The target is a fibronectin type-III domain-containing protein from Paenibacillaceae.

Target sequence: MIGPCGDGPGSGGGDTVAPSAPSGLVSTAATSSSISLSWGASTDNVGVTGYIVYYGASSVNVTGTTAAISGLSPNTSYTFTVKARDAAGNLSAASNALQVSTTEGTAGPTSWVTQKSYVAGDTVTYAGKTYLCLQPHTSLTGWEPPNVPALWRLQ

Starting binder: QWDRLRAAVRRAASSSSEKARELLEEFEQSMDNYEKNMERYLRRLREGGSPSEVEEIRRRFFRVARLQADYYIEEIRRA

Modelled complex:
Amino acid sequence: MIGPCGDGPGSGGGDTVAPSAPSGLVSTAATSSSISLSWGASTDNVGVTGYIVYYGASSVNVTGTTAAISGLSPNTSYTFTVKARDAAGNLSAASNALQVSTTEGTAGPTSWVTQKSYVAGDTVTYAGKTYLCLQPHTSLTGWEPPNVPALWRLQ
Amino acid sequence: QWDRLRAAVRRAASSSSEKARELLEEFEQSMDNYEKNMERYLRRLREGGSPSEVEEIRRRFFRVARLQADYYIEEIRRA
């Protein structure tokens, strides 16, 4: 029998078993700047207190089995994993890895510029008006949006 | 090459409505502007660029001119 270490964790039985790995990590929604996730709850003999969602060098803590990850770059692939945590600080193995991309967002209309690559769906401002890119291209001087209705639709 | 694009759009408009004639005028003005802008761009490029850059830029302008011609042909056919 190990001696008492005060009133800290483990007083209930000395067991430090990590929670089960979260299962069924899926994306439930994606925008140009966010991805929503859901997973199956983990189990643990002392209770799951939360989850950690990892993506790249970042992580966020949540207490439920869903998360909304915001502040993401548009049209960008992210790989997520989730670990459960118990009150003793033990971490589960990682869930399945989920690769999901944000949508092609409007980056917000910025001024049209020459020698910039545009994709269909991009928007720009030019001379106080907003234009939608219709076909992928790299702009040149002389291709200002009013001049090229084949490439730019006035909104 | 540009003359062929103009001829194609003019043929599409030849038996068409007043709207088609308006679209043809709009197209012709756009092509005039494209040629002027291309020559201005190429003049600046020749001052500091290489012959291969000049030819690449000329090809890019023509590709856009062709897309413009195709756009106006479709609009004229709907008119």
């Amino acid at each position: 029998m190990i001696g008492p270490c005060g009133d800290g964790p483990g007083s209930g039985g000395g067991d430090t078993v990590a929670p089960s790995a979260p299962s069924g990590l899926v994306s439930t929604a994606a925008t140009s700047s966010s991805i929503s996730l859901s997973w199956g709850a983990s189990t643990d003999n002392v209770g799951v207190t939360g989850y950690i969602v990892y993506y790249g060098a970042s992580s966020v803590n949540v207490t439920g089995t869903t998360a909304a990850i915001s502040g993401l770059s548009p049209n960008t692939s992210y790989t997520f994993t989730v670990k459960a945590r118990d009150a003793a600080g033990n971490l589960s193995a990682a869930s399945n890895a989920l690769q999901v991309s944000t949508t092609e967002g409007t980056a917000g209309p910025t001024s049209w510029v020459t020698q910039k690559s545009y994709v269909a769906g991009d928007t720009v401002t030019y001379a106080g008006k907003t234009y939608l890119c219709l076909q992928p291209h790299t702009s040149l001087t002389g291709w200002e949006p009013p001049n090229v209705p084949a490439l730019w639709r006035l909104q | 090459q540009w003359d062929r694009l103009r001829a194609a759009v003019r043929r599409a408009a030849s038996s068409s409505s007043e709207k088609a004639r308006e679209l043809l005028e709009e197209f012709e003005q756009s092509m005039d502007n494209y040629e002027k802008n291309m020559e201005r761009y190429l003049r600046r490029l020749r001052e500091g660029g290489s012959p291969s850059e000049v030819e690449e830029i000329r090809r890019r302008f023509f590709r856009v001119a062709r897309l413009q011609a195709d756009y106006y042909i479709e609009e004229i056919r709907r008119a």

Every structure and binding outcome here is a computed prediction, and nothing has been measured.

What happens when the binder's valine 64 is mutated to isoleucine and glutamine 68 to valine? The candidate underperforms the starting sequence in silico. On the binder's third helix, Val64 rests against the target's Trp143 and Leu151, while Gln68 lies along Val148 and Pro149 and hydrogen bonds to the backbone of Asn147 and Ala150. The candidate cannot be placed reliably, so its contacts are unknown. Valine cannot make those side-chain hydrogen bonds, a plausible cause, though either mutation could be responsible.

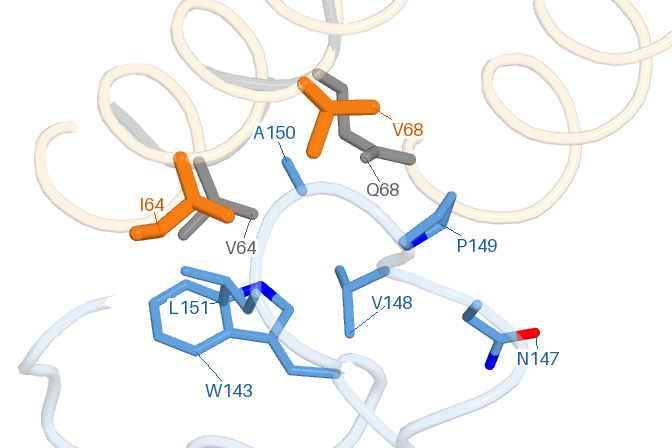
Valine 64 to isoleucine and glutamine 68 to valine, overlaid on the earlier pose near target Trp143 and Asn147 to Leu151, with old side chains gray, new ones orange and target residues blue. Each close-up shows one of several predicted models, with close polar atoms joined by dashes; the text follows the consensus of the predictions, so the two can differ.

How does the binder fare with serine 30 to histidine and valine 54 to alanine? Predicted affinity increases, and this candidate becomes the parent sequence. Ser30, on the second helix, has no lasting contact with the target, whereas the larger histidine reaches its Pro149. The binder's Tyr34 also gains a hydrogen bond to target Trp143. Position 54, on the third helix, makes no consistent contact either way, so histidine is the likelier contributor, although neither mutation is tested alone.

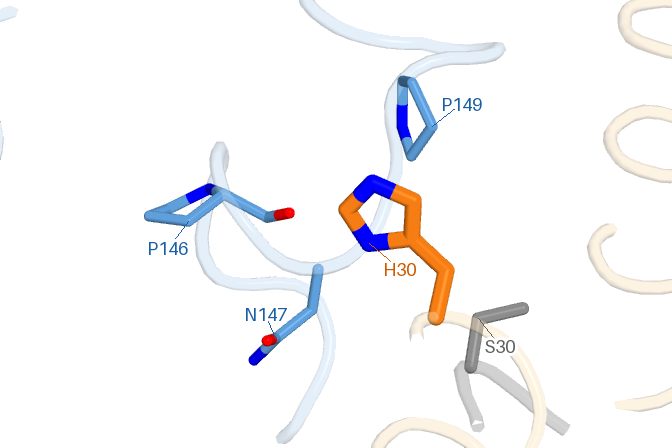
Serine 30 to histidine, with target Pro146, Asn147 and Pro149.

What about tyrosine 34 to leucine, one turn along the second helix? The modelled interaction gets much stronger, and Leu34 joins the parent sequence. Tyrosine sits against the target's Trp143 and Val148 and hydrogen bonds to the tryptophan, while leucine only grazes those two and Gly142. Meanwhile, the binder's Asn37 gains a hydrogen bond to the Gly142 backbone. The contacts alone hardly explain so large a gain, but a less bulky side chain may let the helix settle better against this target loop.

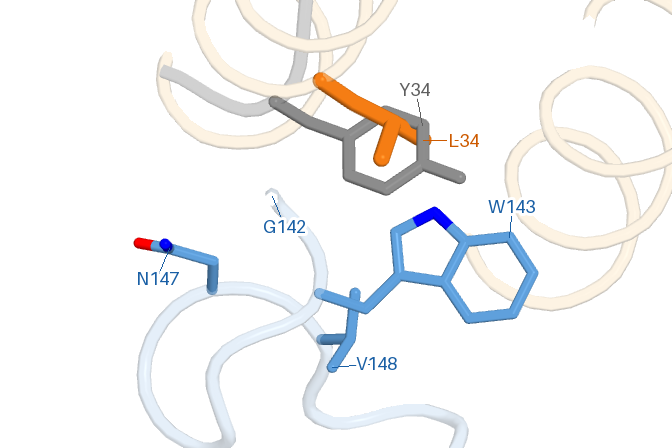
Tyrosine 34 to leucine, with target Gly142, Trp143, Asn147 and Val148.

What does mutating that asparagine 37 to serine do? Predicted affinity stays about the same, and the parent sequence is kept. The shorter serine still touches the target's Gly142 but loses the hydrogen bond to its backbone. That bond appears dispensable, which argues against it as the main source of Leu34's advantage.

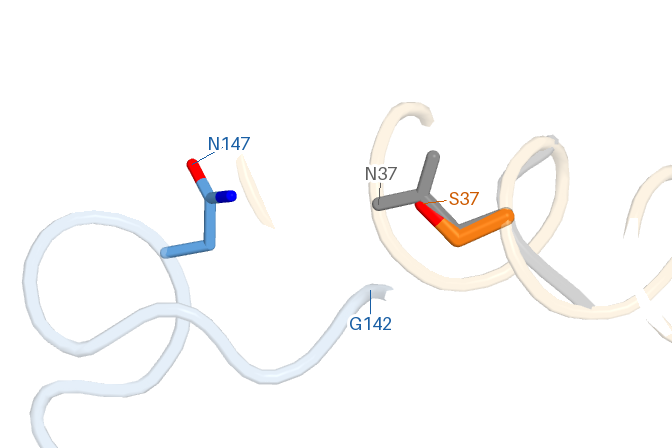
Asparagine 37 to serine, with target Gly142 and Asn147.

And if asparagine 37 goes to leucine while valine 64 goes to methionine? The pair is predicted to be tolerated, with no clear gain, and is not carried forward. Leu37 meets the target's Gly142 without a hydrogen bond. The longer Met64 keeps the hydrophobic contacts with target Trp143 and Leu151 and adds Val148. Elsewhere, the binder's His30, Tyr41 and Arg63 gain hydrogen bonds to the target backbone, while its Tyr41, Arg60 and Leu67 give up some packing. These shifts may cancel out.

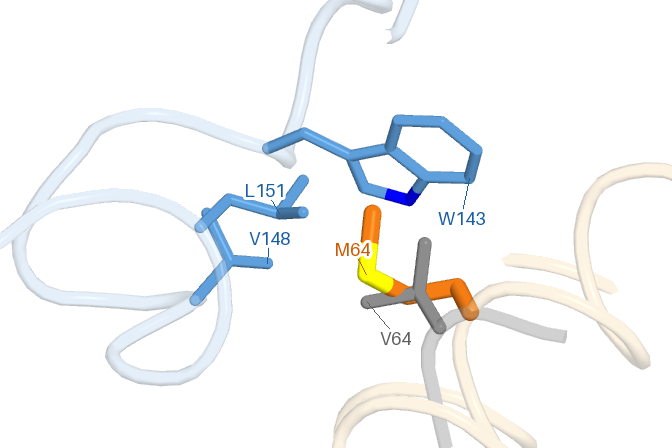
Valine 64 to methionine, with target Trp143, Val148 and Leu151.

What comes of arginine 60 to asparagine with phenylalanine 61 to aspartate? The candidate underperforms badly in silico. In the parent sequence, both third-helix residues cover the target's Leu140 and Trp143, and Arg60 hydrogen bonds to the backbone of its Thr138. Asn60 retains only Trp143, which Asp61 scarcely reaches. The binder's Met38 now meets that tryptophan, but its Asn37 loses the bond to Gly142. Short polar side chains, one negatively charged, probably cover this hydrophobic patch poorly, though the blame cannot be divided between them.

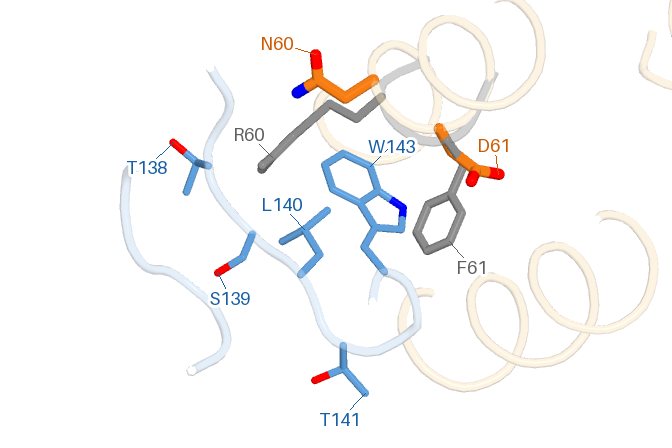
Arginine 60 to asparagine and phenylalanine 61 to aspartate, with target Thr138, Leu140 and Trp143.

How does asparagine 37 to glutamate compare? The modelled interaction is essentially unchanged, so Asn37 stays. Like serine and leucine, glutamate keeps the contact with target Gly142 and drops the hydrogen bond. Since small, hydrophobic and acidic residues all fit, this position seems to place few demands on side-chain chemistry.

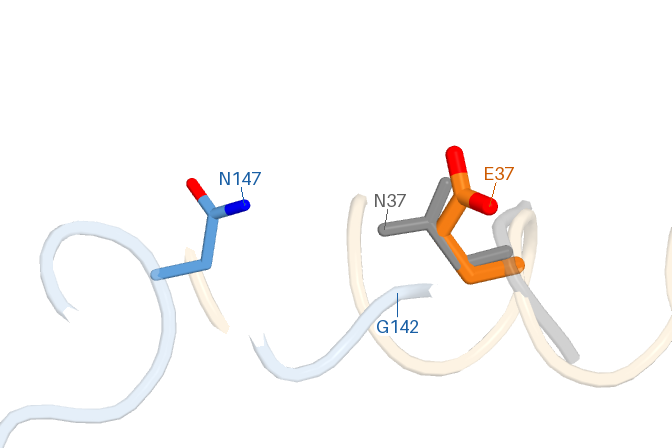
Asparagine 37 to glutamate, with target Gly142 and Asn147.

What is the effect of histidine 30 to arginine together with arginine 60 to leucine? The candidate performs about as well as the parent sequence in silico and does not replace it. Arg30 preserves histidine's contacts with the target's Asn147 and Pro149, and adds hydrogen bonds to the Pro146 backbone and, through its own backbone, to Asn147. The binder's Asn33 also bonds to Asn147. Leu60 still covers target Leu140 and Trp143 but cannot bond to Thr138, and the binder's Phe61 slips off Leu140. A gain at one site could be masking a loss at the other.

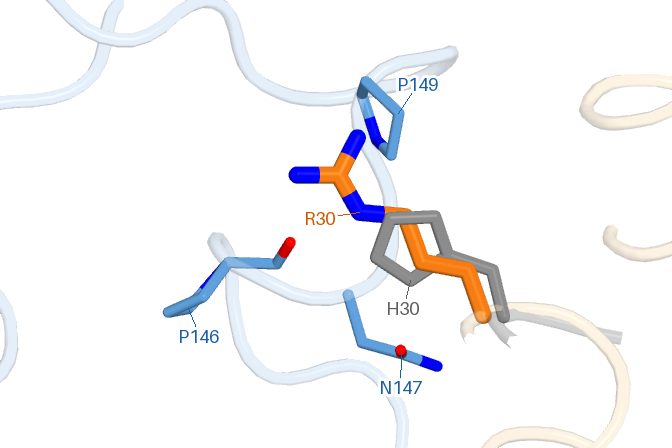
Histidine 30 to arginine, with target Pro146, Asn147 and Pro149.

Where do leucine 34 to valine and tyrosine 71 to lysine leave the binder? Predicted affinity decreases sharply. Val34 makes only glancing contact, now with the target's Asn147 and Val148 and no longer Gly142 or Trp143. On the third helix, Lys71 lies against target Pro149 and Ala150 as tyrosine does, but a flexible, charged chain is probably a poor substitute for a flat ring against proline. The binder's His30 and Gln68 also lose their interactions with Asn147. Either mutation, or both, may account for the drop.

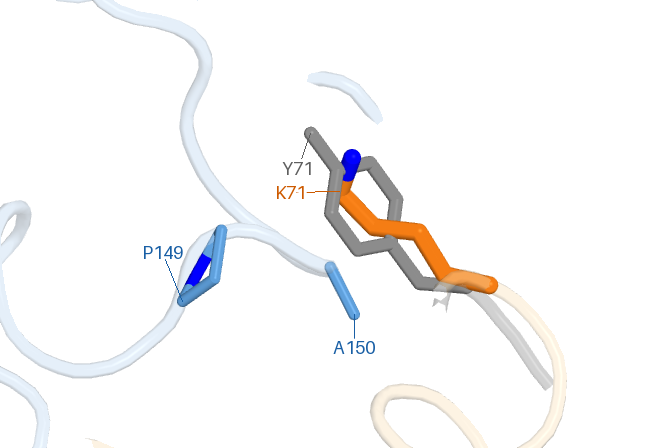
Tyrosine 71 to lysine, with target Pro149 and Ala150.

What if asparagine 33 is mutated to serine? The mutation is predicted to be neutral and is set aside. Asn33, on the second helix, only brushes the target's Asn147, and serine makes no regular contact at all. There seems to be little here to lose.

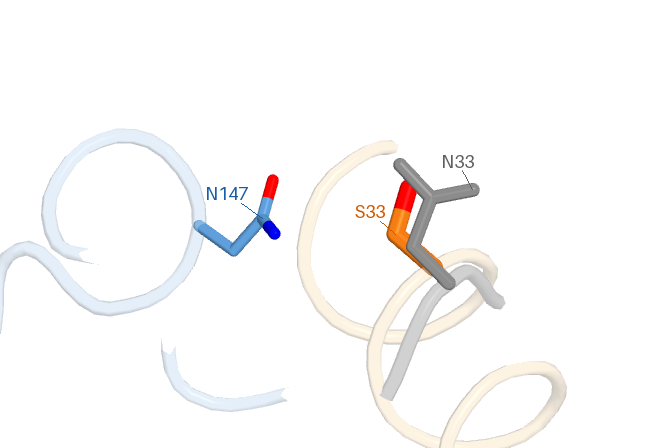
Asparagine 33 to serine, with target Asn147.

How does the model respond to leucine 67 to isoleucine? Predicted affinity holds roughly level, and the parent sequence keeps leucine. Both side chains lean from the third helix onto the target's Gln135, although with isoleucine the binder's Gln68 loses touch with Pro149. The two are equally large and similarly hydrophobic, which may matter more than where they branch.

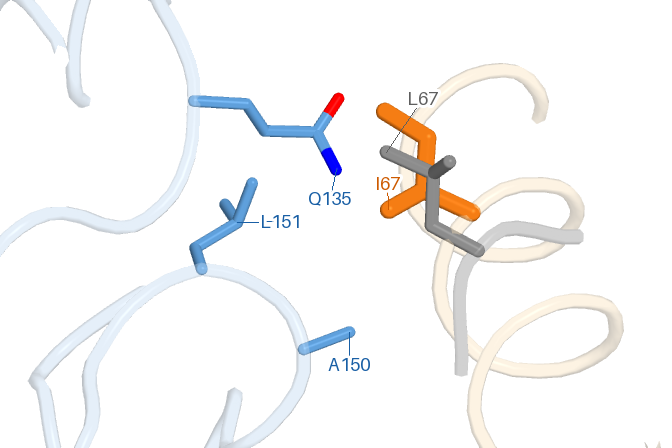
Leucine 67 to isoleucine, with target Gln135, Ala150 and Leu151.

What follows from tyrosine 72 to leucine, farther along that helix? The modelled interaction gets weaker. Tyr72 rests against the target's Pro149, and leucine fails to maintain any contact. Aromatic rings pair well with proline, so the loss probably reflects the reach and flat face that leucine lacks, despite being hydrophobic.

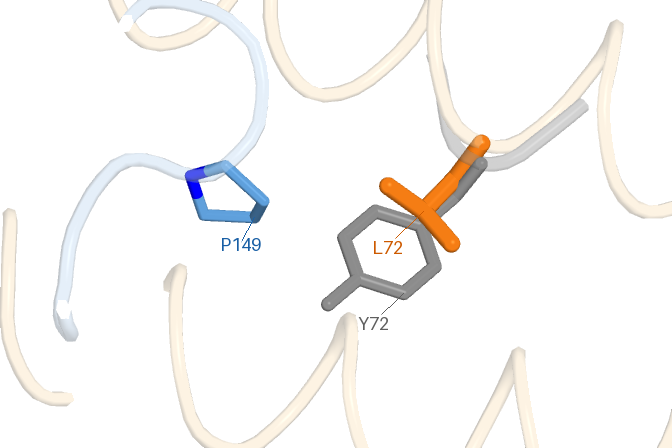
Tyrosine 72 to leucine, with target Pro149.

What happens with phenylalanine 61 to alanine? This mutation is predicted to be severely damaging. Alanine still touches the target's Trp143 but no longer reaches Leu140. Around it, the binder's Arg60 and Asn37 lose their hydrogen bonds to the target backbone, and its Tyr41 comes away from Thr141. Binder Leu34 moves against Trp143 and Arg63 bonds to the Pro136 backbone, without making up the difference. Removing the ring likely leaves a hollow that unsettles the neighbouring contacts.

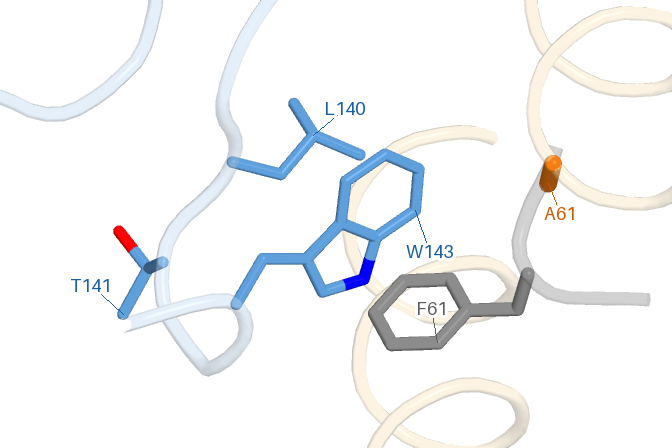
Phenylalanine 61 to alanine, with target Leu140, Thr141 and Trp143.

How about tyrosine 41 to arginine, on the second helix? The candidate underperforms the parent sequence in silico. Tyrosine lies against the target's Leu140 and Thr141, whereas arginine only skims those residues and Gln115. Arginine has length to spare, so what is missing is probably the broad, rigid surface of the ring.

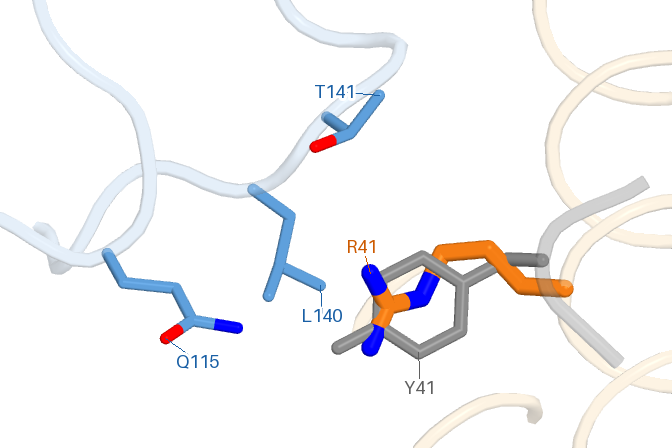
Tyrosine 41 to arginine, with target Gln115, Leu140 and Thr141.

What does phenylalanine 61 to histidine do? It is predicted to be advantageous, and His61 enters the parent sequence. Histidine gives up the target's Leu140 but stays against Trp143 and adds a hydrogen bond to it. The binder's Leu34 also closes onto Trp143, and its Asn37 switches its backbone partner from Gly142 to Thr141. Binder His30 gains a bond to the Asn147 backbone as Gln68 loses one. Given the alanine and aspartate candidates, this site seems to want a ring, with a polar one offering something extra.

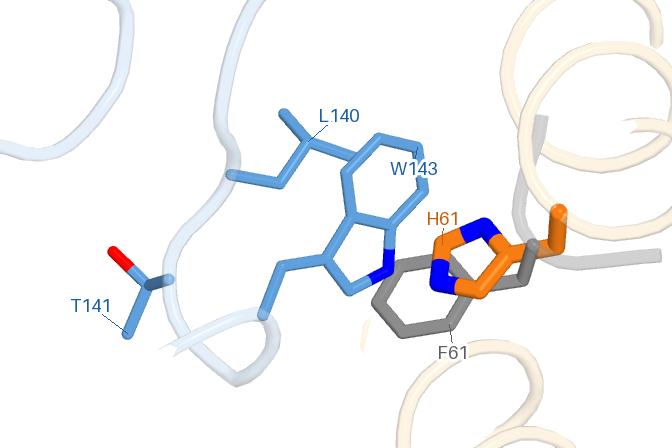
Phenylalanine 61 to histidine, with target Leu140, Thr141 and Trp143.

How does glutamate 47 to arginine affect this updated parent sequence? Predicted affinity hardly moves, and the mutation is not kept. Neither side chain engages the target from this spot on the second helix, which is probably why even a charge reversal passes unnoticed.

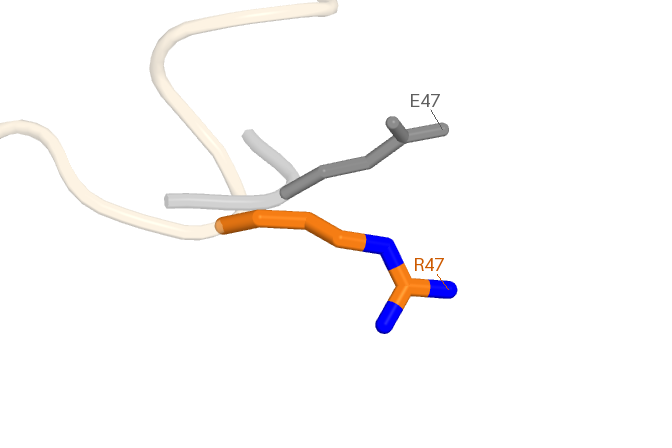
Glutamate 47 to arginine, with no target residue near enough to be drawn.

And leucine 67 to arginine? The modelled interaction gets far weaker. Arginine keeps leucine's contact with the target's Gln135 and even adds a hydrogen bond to it, but the binder's Arg63 loses its bond to the Pro136 backbone. That exchange does not readily explain the size of the drop. Since isoleucine is tolerated, the site may need a compact, uncharged residue, and a second positive charge one turn from Arg63 may disturb that neighbour.

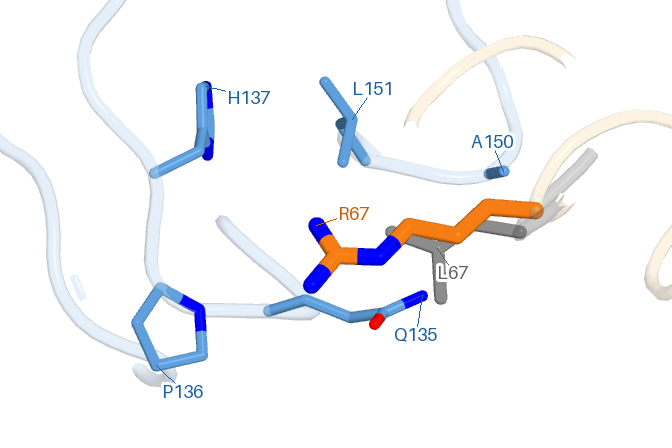
Leucine 67 to arginine, with target Gln135, Pro136, His137, Ala150 and Leu151.

What does arginine 60 to leucine do on its own? Predicted affinity decreases, so Arg60 stays. Leucine holds on to the target's Trp143 but loses both Leu140 and the hydrogen bond to the Thr138 backbone. The same mutation was tolerated alongside Arg30, when position 61 was still phenylalanine and Leu60 could reach Leu140. Arg30 may have compensated there, or arginine's reach may matter more now that His61 leaves Leu140 uncovered.

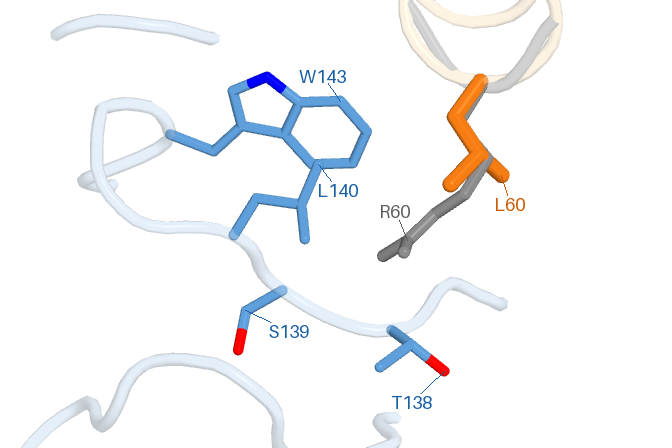
Arginine 60 to leucine, with target Thr138, Ser139, Leu140 and Trp143.

The best design overall carries serine 30 to histidine, tyrosine 34 to leucine, valine 54 to alanine and phenylalanine 61 to histidine. It far outperforms the starting binder in silico, and its interface is predicted with confidence.

Final binder: QWDRLRAAVRRAASSSSEKARELLEEFEQHMDNLEKNMERYLRRLREGGSPSEAEEIRRRHFRVARLQADYYIEEIRRA

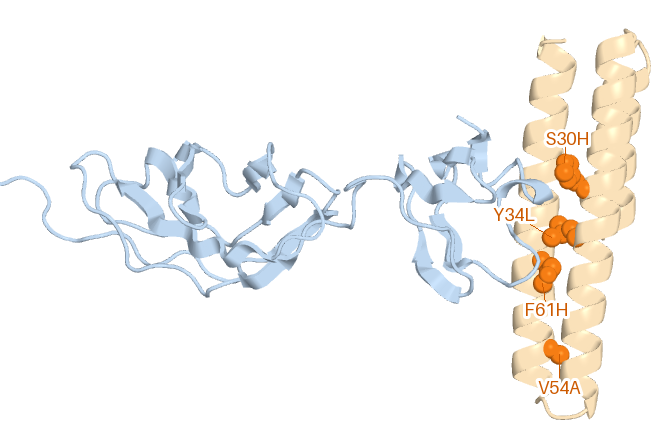
The final complex, with the target pale blue, the binder pale orange and side chains that differ from the start shown as orange spheres.

The predictions favor a binder whose second and third helices cover the target from Gln135 to Leu151, centred on Trp143 and Pro149. Around Trp143, they favor histidine at binder position 61, leucine over tyrosine at 34, and a hydrophobic residue such as valine at 64. Beside target Leu140, they favor a ring at binder position 41 and arginine at 60, which also reaches the Thr138 backbone. Around target Pro149, the preferred arrangement has the binder's His30, Tyr71 and Tyr72, with Gln68 bonding to the Ala150 backbone, though the evidence for 30, 64, 68 and 71 comes only from paired mutations. Binder position 67 suits leucine or isoleucine, while 33, 37 and 47 accept the substitutions tried.

The changes to avoid, by these predictions, are stripping the ring from binder position 41, 61 or 72, putting arginine at 67, and shortening Arg60 to leucine next to His61. An added hydrogen bond does not by itself promise higher predicted affinity, and side chains that fit closely around the target's tryptophan, leucine and proline appear to be the safer guide.